Designing an antibody Fv against PqqD

The target is pyrroloquinoline quinone biosynthesis protein PqqD: MKSKVNFDAAYIPSEDLVCREIEGELIIVPLVAGMGDIEDELFTLNETGRAVWAKLDGKKSLKAVTEELSAEYEAPPDEIKRDVIGLAEELLKRKMIVEASKK

The starting Fv, with heavy and light chains each numbered sequentially: VH: QVQLVQSGAEVKKPGASVKVSCKASGYTFTNYYINWMRQAPGQGLEWMGWIYAYNGDTTYADKFQGRVTFTLDTSISTAYMELSRLRSDDTAVYYCARRFGLPGMYSVGKLIWGQGTLVTVSS VL: DVVMTQSPLSLPVTLGQPASISCRSSQSFTASDGIYLLHWYLQKPGQSPQLLIYLASFLKSGVPDRFSGSGSGTDFTLKISRVEAEDVGVYYCMQLRGLRATFGQGTKLEIK

Here is the predicted structure of the unmutated complex.
Amino acid sequence: MKSKVNFDAAYIPSEDLVCREIEGELIIVPLVAGMGDIEDELFTLNETGRAVWAKLDGKKSLKAVTEELSAEYEAPPDEIKRDVIGLAEELLKRKMIVEASKK
Amino acid sequence: QVQLVQSGAEVKKPGASVKVSCKASGYTFTNYYINWMRQAPGQGLEWMGWIYAYNGDTTYADKFQGRVTFTLDTSISTAYMELSRLRSDDTAVYYCARRFGLPGMYSVGKLIWGQGTLVTVSS
Amino acid sequence: DVVMTQSPLSLPVTLGQPASISCRSSQSFTASDGIYLLHWYLQKPGQSPQLLIYLASFLKSGVPDRFSGSGSGTDFTLKISRVEAEDVGVYYCMQLRGLRATFGQGTKLEIK
């Protein structure tokens, strides 16, 4: 059964945004209309979200990102996987990330 | 369409408890914090705390710690606020409001509010 | 405990004239425990509060451009360049510190 993101695919932040760091949180600012502005919301990434974001390099799959985070944090691995997938799905829905490896 | 629909007005005596419901529709319930606020007649807004629909975690404002309890029924996308040991100065309109939040990402400040529930506490 | 102090608490304004509302936080937004998020809400008579301005200066979509927000550190301002009848109500600043919210006392704007 296929999720909204592909766990075996790599993702990378859109080139159509900039990020502003304010004291440990990363505010995502779209450069184009229709990105991340659904329902007039702007979003911030906290320390955990930034850790995921920093690993989205277009080379590592979400599986690899999850494995790296599991080695770095003491949370249960299945919770880390769920959180990575959930975050990636919301970022993809808002066009803040794109799939790097087109098939 | 996103909606938060709260239960109807309540009249209570001092010392009783009240439980206000907040039923959500039009969005993924578990991706949001449900905040609770109140507004006494002629007074400003007062934040009471939140419950996180993702995992049930709660935070209570210091003033309400020990008297308020937030709960969820995720099967019907509903949050509850229960305030105990009511006093006359608990007379207020009580609001629920949602804020987007996942582990790692949250809205910078947009709240979507319910219509409010008047709770009157009188002898 | 963070305290948000608004000034003035009552603001009678003639139609078409400018209005300015101040909000001061007891703690700076540069505090070591993270970013403070400051927002402005309007509660029109008989309605729930609605967001006008977020992150001190970003207008919510659909808010007229006669509204603006500014400030930094502990001091923030909401301005209306030209007050209209629909602008009446109570204006609140709200600070988020992490996920905890604090409201100012409110500024009641009314037409004199």
């Amino acid at each position: 059964m296929k999720s909204k993101v592909n766990f075996d695919a790599a993702y990378i932040p859109s080139e159509d945004l900039v990020c502003r760091e304010i004291e440990g949180e990363l505010i995502i600012v779209p450069l184009v209309a229709g990105m991340g502005d659904i329902e007039d919301e702007l979003f911030t990434l906290n320390e955990t979200g930034r850790a995921v974001w920093a690993k989205l390099d277009g080379k590592k799959s979400l599986k690899a990102v999850t494995e790296e985070l599991s080695a770095e944090y003491e949370a249960p691995p299945d919770e880390i996987k769920r959180d990575v997938i959930g975050l990636a799905e919301e970022l993809l829905k808002r066009k803040m990330i794109v799939e790097a490896s087109k098939k | 369409q996103v909606q938060l629909v709260q239960s109807g007005a309540e009249v209570k005596k001092p010392g009783a408890s009240v439980k206000v419901s907040c039923k959500a529709s039009g969005y993924t319930f578990t991706n949001y914090y449900i905040n609770w606020m109140r507004q006494a007649p002629g007074q400003g807004l007062e934040w009471m705390g939140w419950i996180y629909a993702y995992n049930g975690d709660t935070t209570y404002a210091d003033k309400f710690q020990g008297r308020v309890t937030f709960t969820l029924d995720t099967s019907i996308s509903t949050a509850y606020m229960e305030l105990s040991r009511l006093r006359s100065d608990d007379t207020a309109v009580y609001y629920c409001a949602r804020r987007f939040g996942l582990p790692g990402m949250y809205s910078v400040g947009k709240l979507i509010w319910g219509q409010g529930t008047l709770v009157t506490v009188s002898s | 405990d963070v305290v948000m102090t608004q000034s003035p608490l009552s603001l009678p304004v003639t139609l078409g004239q400018p209005a300015s509302i101040s909000c001061r936080s007891s703690q700076s937004f540069t505090a070591s425990d993270g970013i403070y998020l400051l927002h402005w809400y309007l509660q029109k008579p008989g309605q729930s509060p609605q967001l006008l301005i977020y992150l001190a200066s970003f207008l919510k979509s659909g808010v007229p451009d006669r509204f603006s927000g500014s400030g930094s550190g502990t001091d923030f301002t909401l301005k209306i360049s030209r007050v209209e009848a629909e602008d009446v109500g109570v204006y609140y600043c709200m600070q988020l510190r992490g996920l905890r919210a604090t409201f100012g006392q409110g500024t009641k704007l009314e037409i004199k």

Every structure and binding outcome here is a computer prediction rather than a measurement.

1. Q: The starting design is our template, the best so far. Its light I35, in CDR-L1, rests against target I22. What does light I35F do?
A: Predicted affinity hardly moves, and the template stays. The ring lies against target R20 and V29 instead, apparently trading one contact patch for another of similar worth.

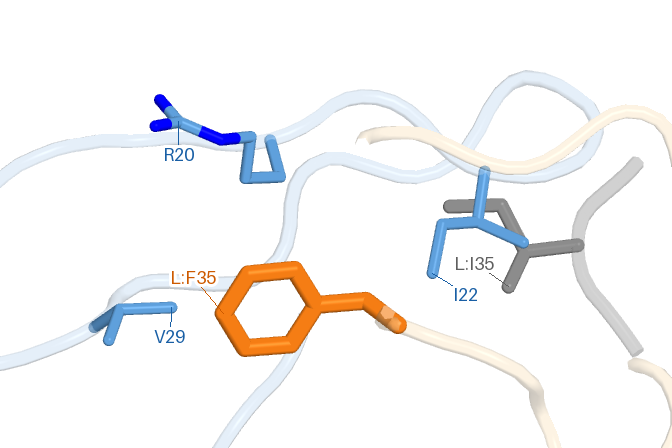
Light I35F near target R20, I22 and V29, with the old side chain overlaid in gray, the new in orange and the target in blue. In every panel, a dashed line is a polar contact in that particular model; the text goes by what most predictions agree on, which may be fewer bonds.

2. Q: Heavy Y54, in CDR-H2, grazes target R82 and D83, while heavy M105, in CDR-H3, nestles among target F43, L45, L87 and L91. What follows from heavy Y54D+M105H?
A: A large predicted loss. Neither new residue can be placed reliably. Polar histidine may suit the hydrophobic pocket poorly, and aspartate may repel target D83, but their effects cannot be separated.

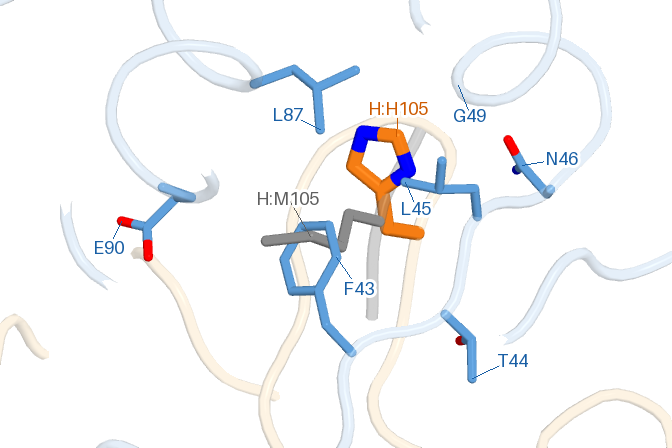
Heavy M105H with target F43, L45, L87 and E90.

3. Q: In CDR-H3, heavy G104 shares a backbone hydrogen bond with target N46. Heavy K110 bonds to the backbone of target E39 and lies against E39 and E41. How does heavy G104S+K110Y fare?
A: Predicted affinity falls sharply, and the bound arrangement becomes uncertain. Serine may crowd a close backbone approach, or the acidic patch may need the positive charge that tyrosine lacks.

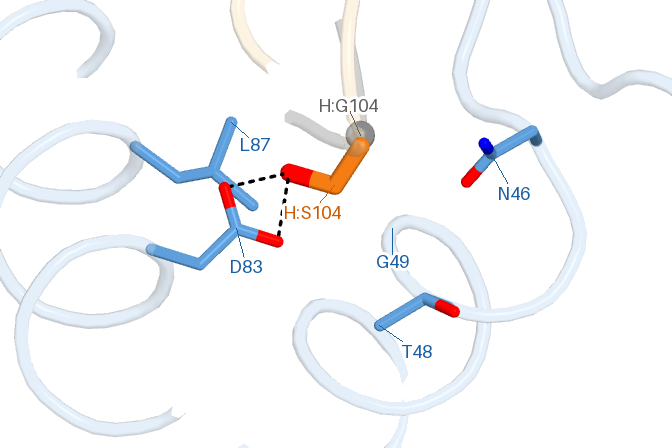
Heavy G104S with target N46, T48 and G49.

4. Q: Heavy L102, also in CDR-H3, leans on target E90, and heavy M105 occupies the hydrophobic pocket. What about heavy L102A+M105L?
A: The prediction is essentially unchanged, so neither is kept. Alanine only brushes target E90, while leucine meets F43, L45, E90 and L91. Leucine seems a workable substitute for methionine, being similar in size and also nonpolar.

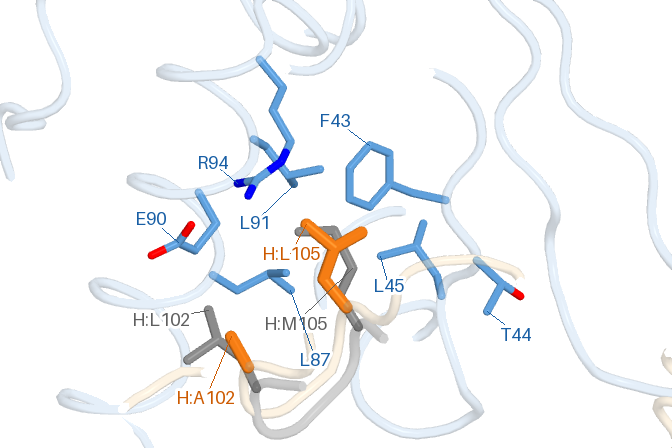
Heavy L102A+M105L with target F43, L45, E90 and L91.

5. Q: Heavy N31, in CDR-H1, hydrogen-bonds to target E90. What happens with heavy N31Y?
A: There is no clear predicted gain or loss. Tyrosine gives up the bond and skims target K2, G86 and E90, suggesting that this bond contributes little.

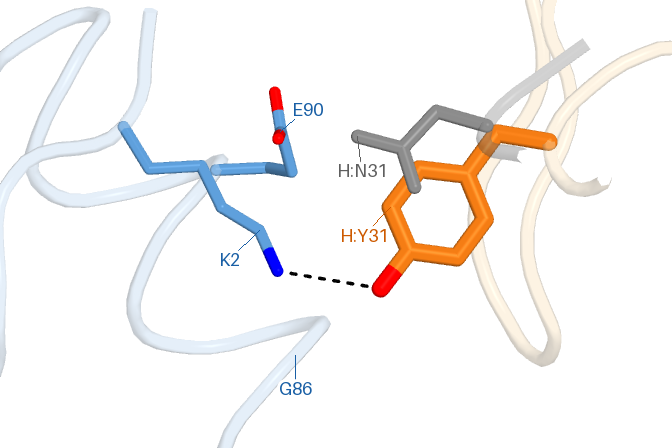
Heavy N31Y with target K2, G86 and E90.

6. Q: Light D33, in CDR-L1, has no lasting contact with the target. What does light D33G do?
A: Predicted affinity rises, and this becomes the template. Glycine just grazes target R20, while heavy V108 loses touch with target T44 and light I35 with target I22. The contacts do not explain the gain. Perhaps it helps to free the loop or to remove negative charge near a largely acidic surface.

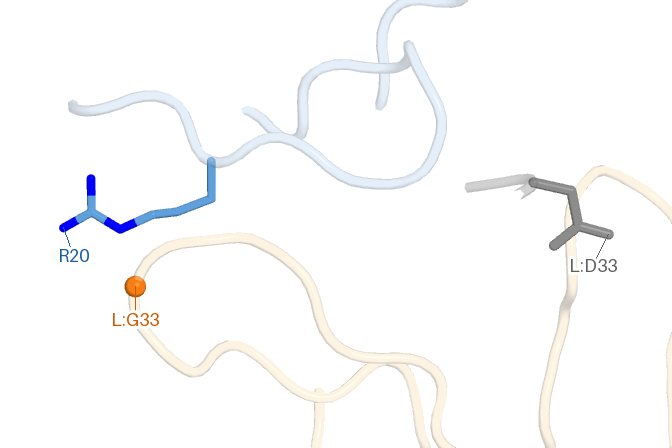
Light D33G near target R20, with the old binder overlaid on the new pose.

7. Q: Heavy M105 sits among target F43, L45, L87 and L91, and light G33 brushes target R20. Where does heavy M105F + light G33E lead?
A: To a predicted loss. Phenylalanine additionally reaches target E90, R94 and M96, and glutamate forms a salt bridge with target R20, so more contacts need not mean a better design. The ring may crowd the pocket, or replacing glycine may undo its benefit.

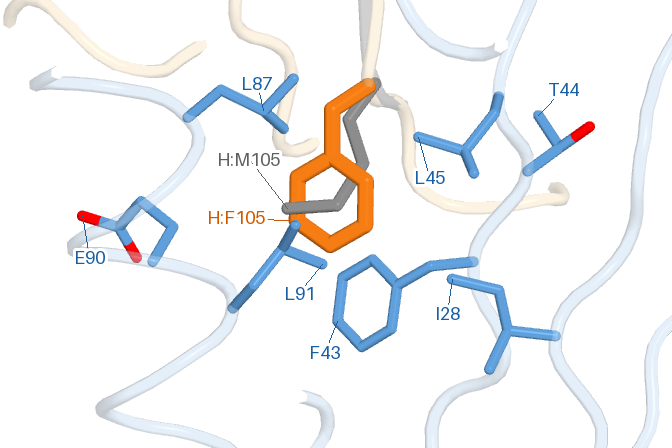
Heavy M105F with target F43, L45, L87 and L91.

8. Q: In the template, heavy Y54 lightly touches target D83, as light G33 does target R20. What comes of heavy Y54G + light G33D?
A: Predicted affinity falls. Heavy G54 has no stable partner, and the restored aspartate lies against target R20. Reversing trial 6 could account for the loss, so the cost of removing the tyrosine is unclear.

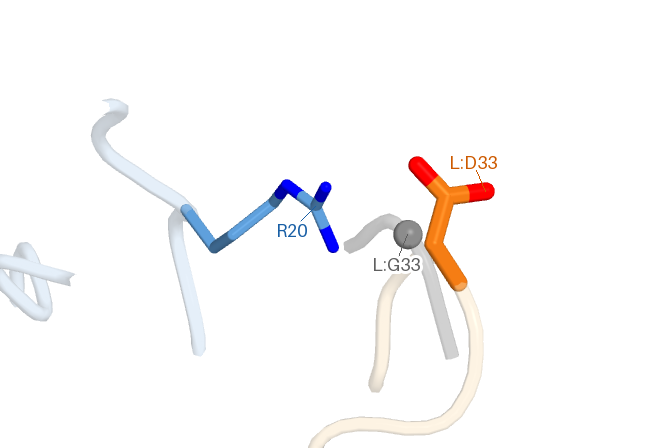
Light G33D with target R20.

9. Q: Heavy G109, in CDR-H3, makes no persistent target contact, and light L37, in CDR-L1, rests on target I22 and I27. How does heavy G109N + light L37F fare?
A: It brings a predicted gain, and both mutations join the template. Asparagine hydrogen-bonds to the backbone of target D40 and L42 and lies against E41, while phenylalanine keeps leucine's partners. The new bonds are a plausible cause, though the larger ring may also cover the isoleucines better.

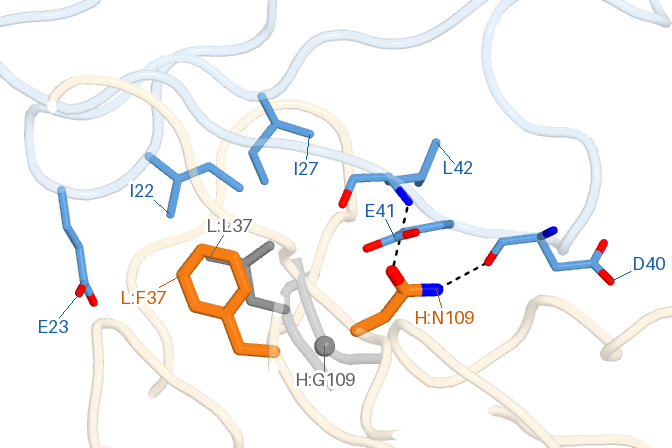
Heavy G109N + light L37F with target I22, I27, D40, E41 and L42.

10. Q: Heavy Y54 now hydrogen-bonds to target R82 and D83, and heavy M105 remains in its pocket. What about heavy Y54M+M105V?
A: Predicted affinity falls steeply. Heavy M54 loses both bonds, and valine touches target F43, L45 and L87 but misses L91. An underfilled pocket, the missing hydroxyl or both could be responsible.

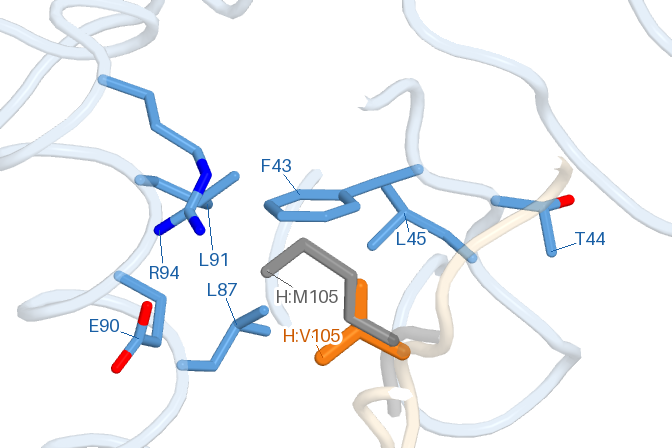
Heavy M105V with target F43, L45, L87 and L91.

11. Q: In CDR-H3, heavy Y106 and V108 pair backbones with target T44 and L42, respectively. The tyrosine also hydrogen-bonds to target E25, and the valine contacts target I27 and L42 through T44. What does heavy Y106T+V108Y do?
A: The predicted loss is large. Backbone pairing survives, but threonine bonds to target T44 and leaves E25, while the new tyrosine bonds to the backbone of target I28. Light chain contacts with target I22 and D40 drop away. Removing one ring probably costs packing, and adding the other may displace neighbours.

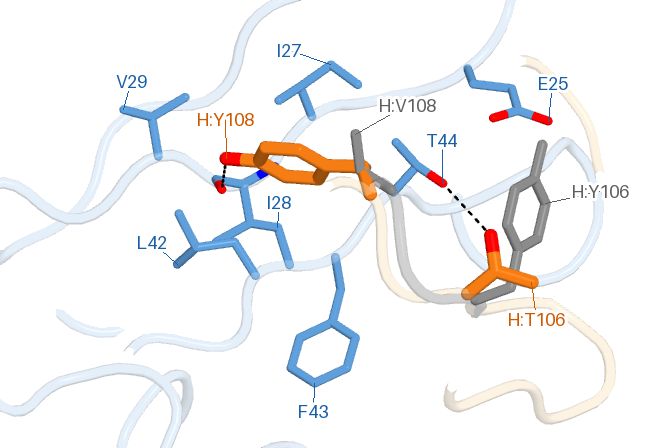
Heavy Y106T+V108Y with target E25, I28, L42 and T44.

12. Q: Heavy L102 lies against target E90. What happens with heavy L102K?
A: Predicted affinity holds level, and the template stays. Lysine touches target E90 without forming a salt bridge, which may be why the opposite charge earns nothing.

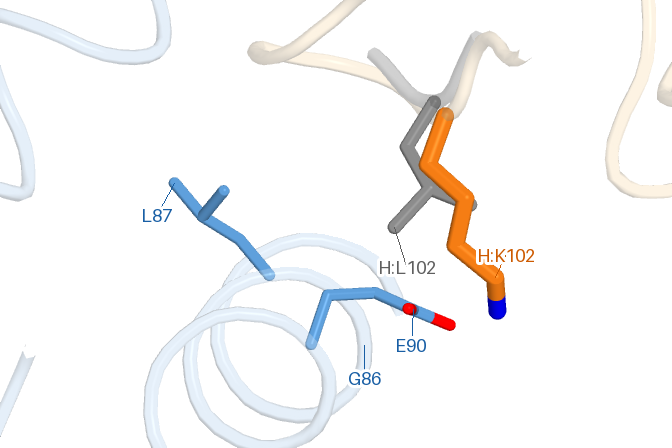
Heavy L102K with target G86, L87 and E90.

13. Q: Heavy N109 bonds to the backbone of target D40 and L42, while heavy K110 forms a salt bridge with target E39 and touches E41. What follows from heavy N109S+K110R?
A: A large predicted loss. Serine makes no lasting contact, and arginine moves the salt bridge to target E41. Serine is probably too short to replace asparagine's bonds, although the shifted charge may contribute.

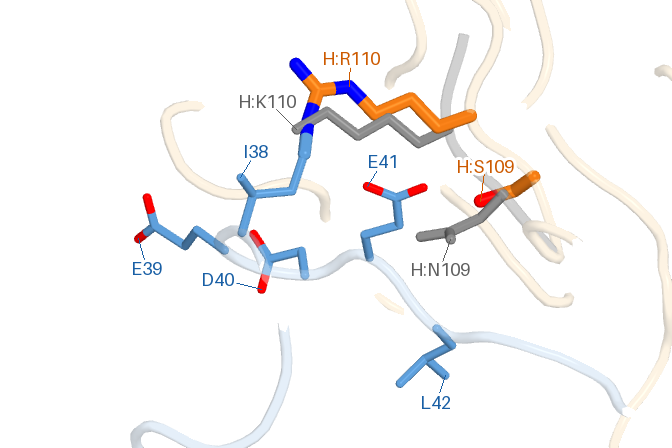
Heavy N109S+K110R with target E39, D40, E41 and L42.

14. Q: Light S32, in CDR-L1, skims target R20, E21 and I22. How does light S32L fare?
A: Little changes in the prediction. Leucine only grazes target E21 and I22, so it seems too peripheral to bury its added surface.

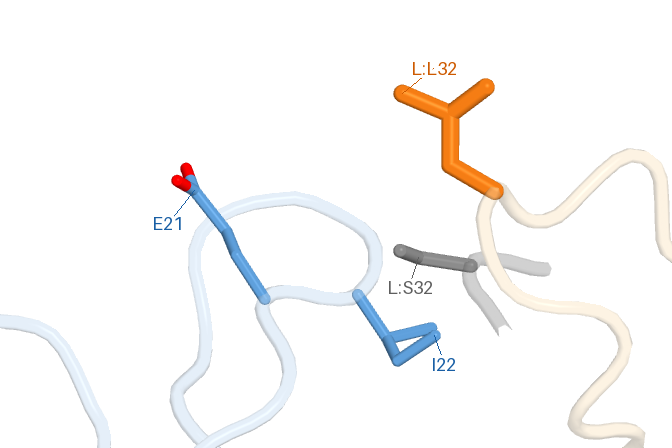
Light S32L with target E21 and I22.

15. Q: Heavy L102 touches target E90, and heavy V108 contacts target I27, L42, F43 and T44. What about heavy L102M+V108L?
A: Predicted affinity is about the same, and neither is kept. Methionine adds target G86 and L87, while leucine loses F43 and T44 but retains the backbone bond to L42. Both may be tolerated, or their effects may cancel.

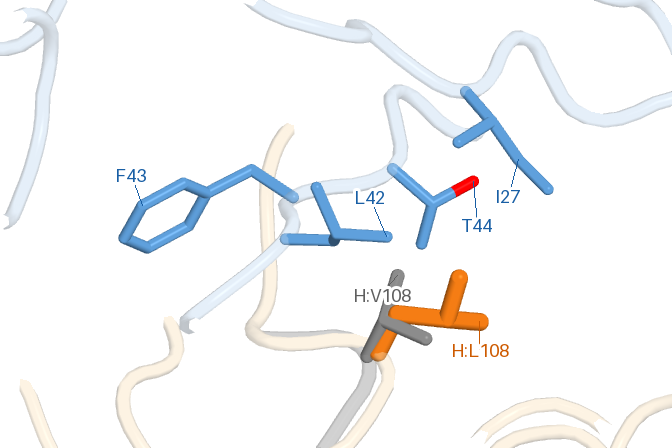
Heavy V108L with target I27, L42, F43 and T44.

16. Q: Heavy Y106 lies across target E25 and T44, hydrogen-bonding to both. What does heavy Y106Q do?
A: Predicted affinity falls. Glutamine keeps only the backbone bond to target T44, and light R97 loses a salt bridge with target E23. As a lone mutation, this shows that the side chain matters to the prediction, probably through its ring packing and hydroxyl bond.

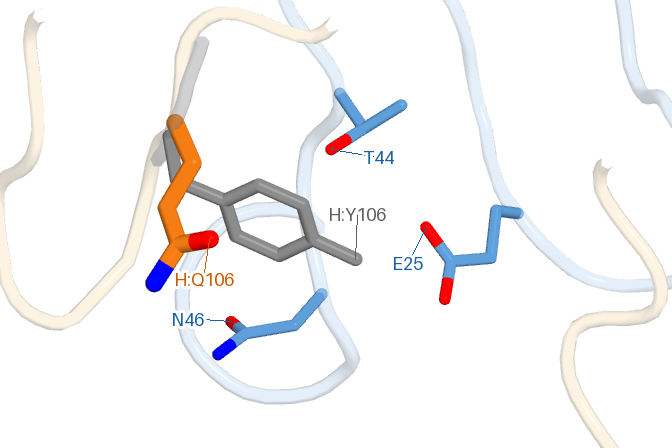
Heavy Y106Q with target E25, T44 and N46.

17. Q: Heavy L102 rests on target E90, and light G98, in CDR-L3, has no regular target partner. Where does heavy L102V + light G98K lead?
A: Predicted affinity rises, and the pair enters the template. Valine contacts target L87 as well as E90, and lysine just reaches target E23 and E25. A snugger fit against the helix or attraction to the glutamates could explain it, but neither mutation is tested alone.

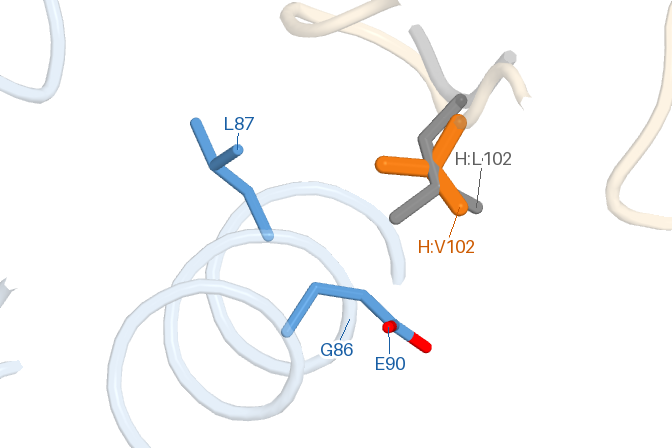
Heavy L102V with target G86, L87 and E90.

18. Q: Heavy Y106 engages target E25 and T44, while light Y54, in the framework, lies against target D40 and L42. What comes of heavy Y106H + light Y54R?
A: Predicted affinity falls a long way. Histidine hydrogen-bonds to target E25 and T44 but lacks tyrosine's packing. Arginine keeps the old contacts and adds a bond to the backbone of target D40. Polar bonds apparently cannot replace tyrosine's broad ring at one or both sites.

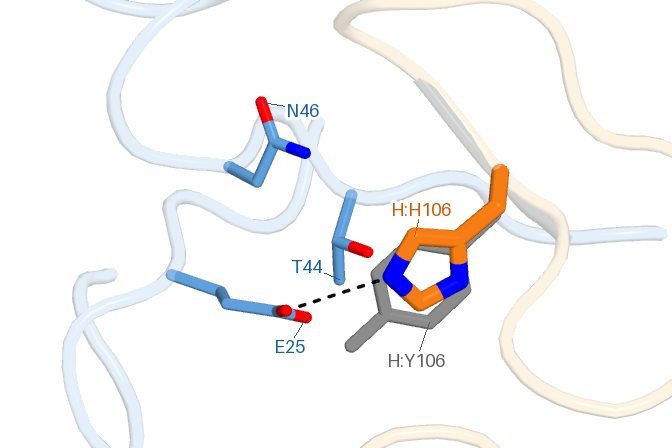
Heavy Y106H with target E25, T44 and N46.

The best design, a large predicted gain over the start, carries heavy L102V+G109N and light D33G+L37F+G98K: VH: QVQLVQSGAEVKKPGASVKVSCKASGYTFTNYYINWMRQAPGQGLEWMGWIYAYNGDTTYADKFQGRVTFTLDTSISTAYMELSRLRSDDTAVYYCARRFGVPGMYSVNKLIWGQGTLVTVSS VL: DVVMTQSPLSLPVTLGQPASISCRSSQSFTASGGIYFLHWYLQKPGQSPQLLIYLASFLKSGVPDRFSGSGSGTDFTLKISRVEAEDVGVYYCMQLRKLRATFGQGTKLEIK

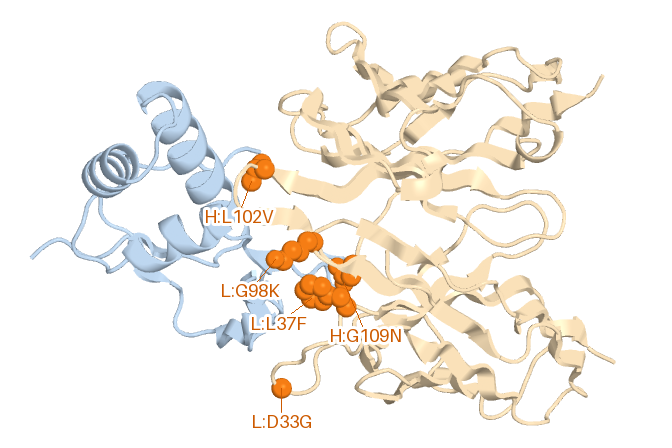
The final complex, with the target in pale blue, the binder in pale orange and side chains changed from the start as orange spheres.

Against PqqD, the predictions favor a CDR-H3 that runs along the target's strand, with heavy G104, Y106 and V108 pairing backbones with target N46, T44 and L42. Heavy 106 does best as tyrosine. Heavy 105 appears to need a medium-sized hydrophobic side chain, methionine or leucine, for the pocket of target F43, L45, L87 and L91. Asparagine at heavy 109 grips the target's backbone, and lysine at heavy 110 meets target E39. Heavy 102 is permissive, with valine in the best design.

Around that loop, the predictions favor glycine at light 33 and, on the evidence of paired mutations, phenylalanine at light 37, lysine at light 98 and tyrosine at both heavy 54 and light 54. They disfavor acidic residues at light 33 and the replacements tried for heavy Y106. Polar, short or aromatic residues at heavy 105, serine at heavy 104 or 109, tyrosine at heavy 108 and substitutes for heavy K110 all accompany predicted losses, though always alongside another mutation.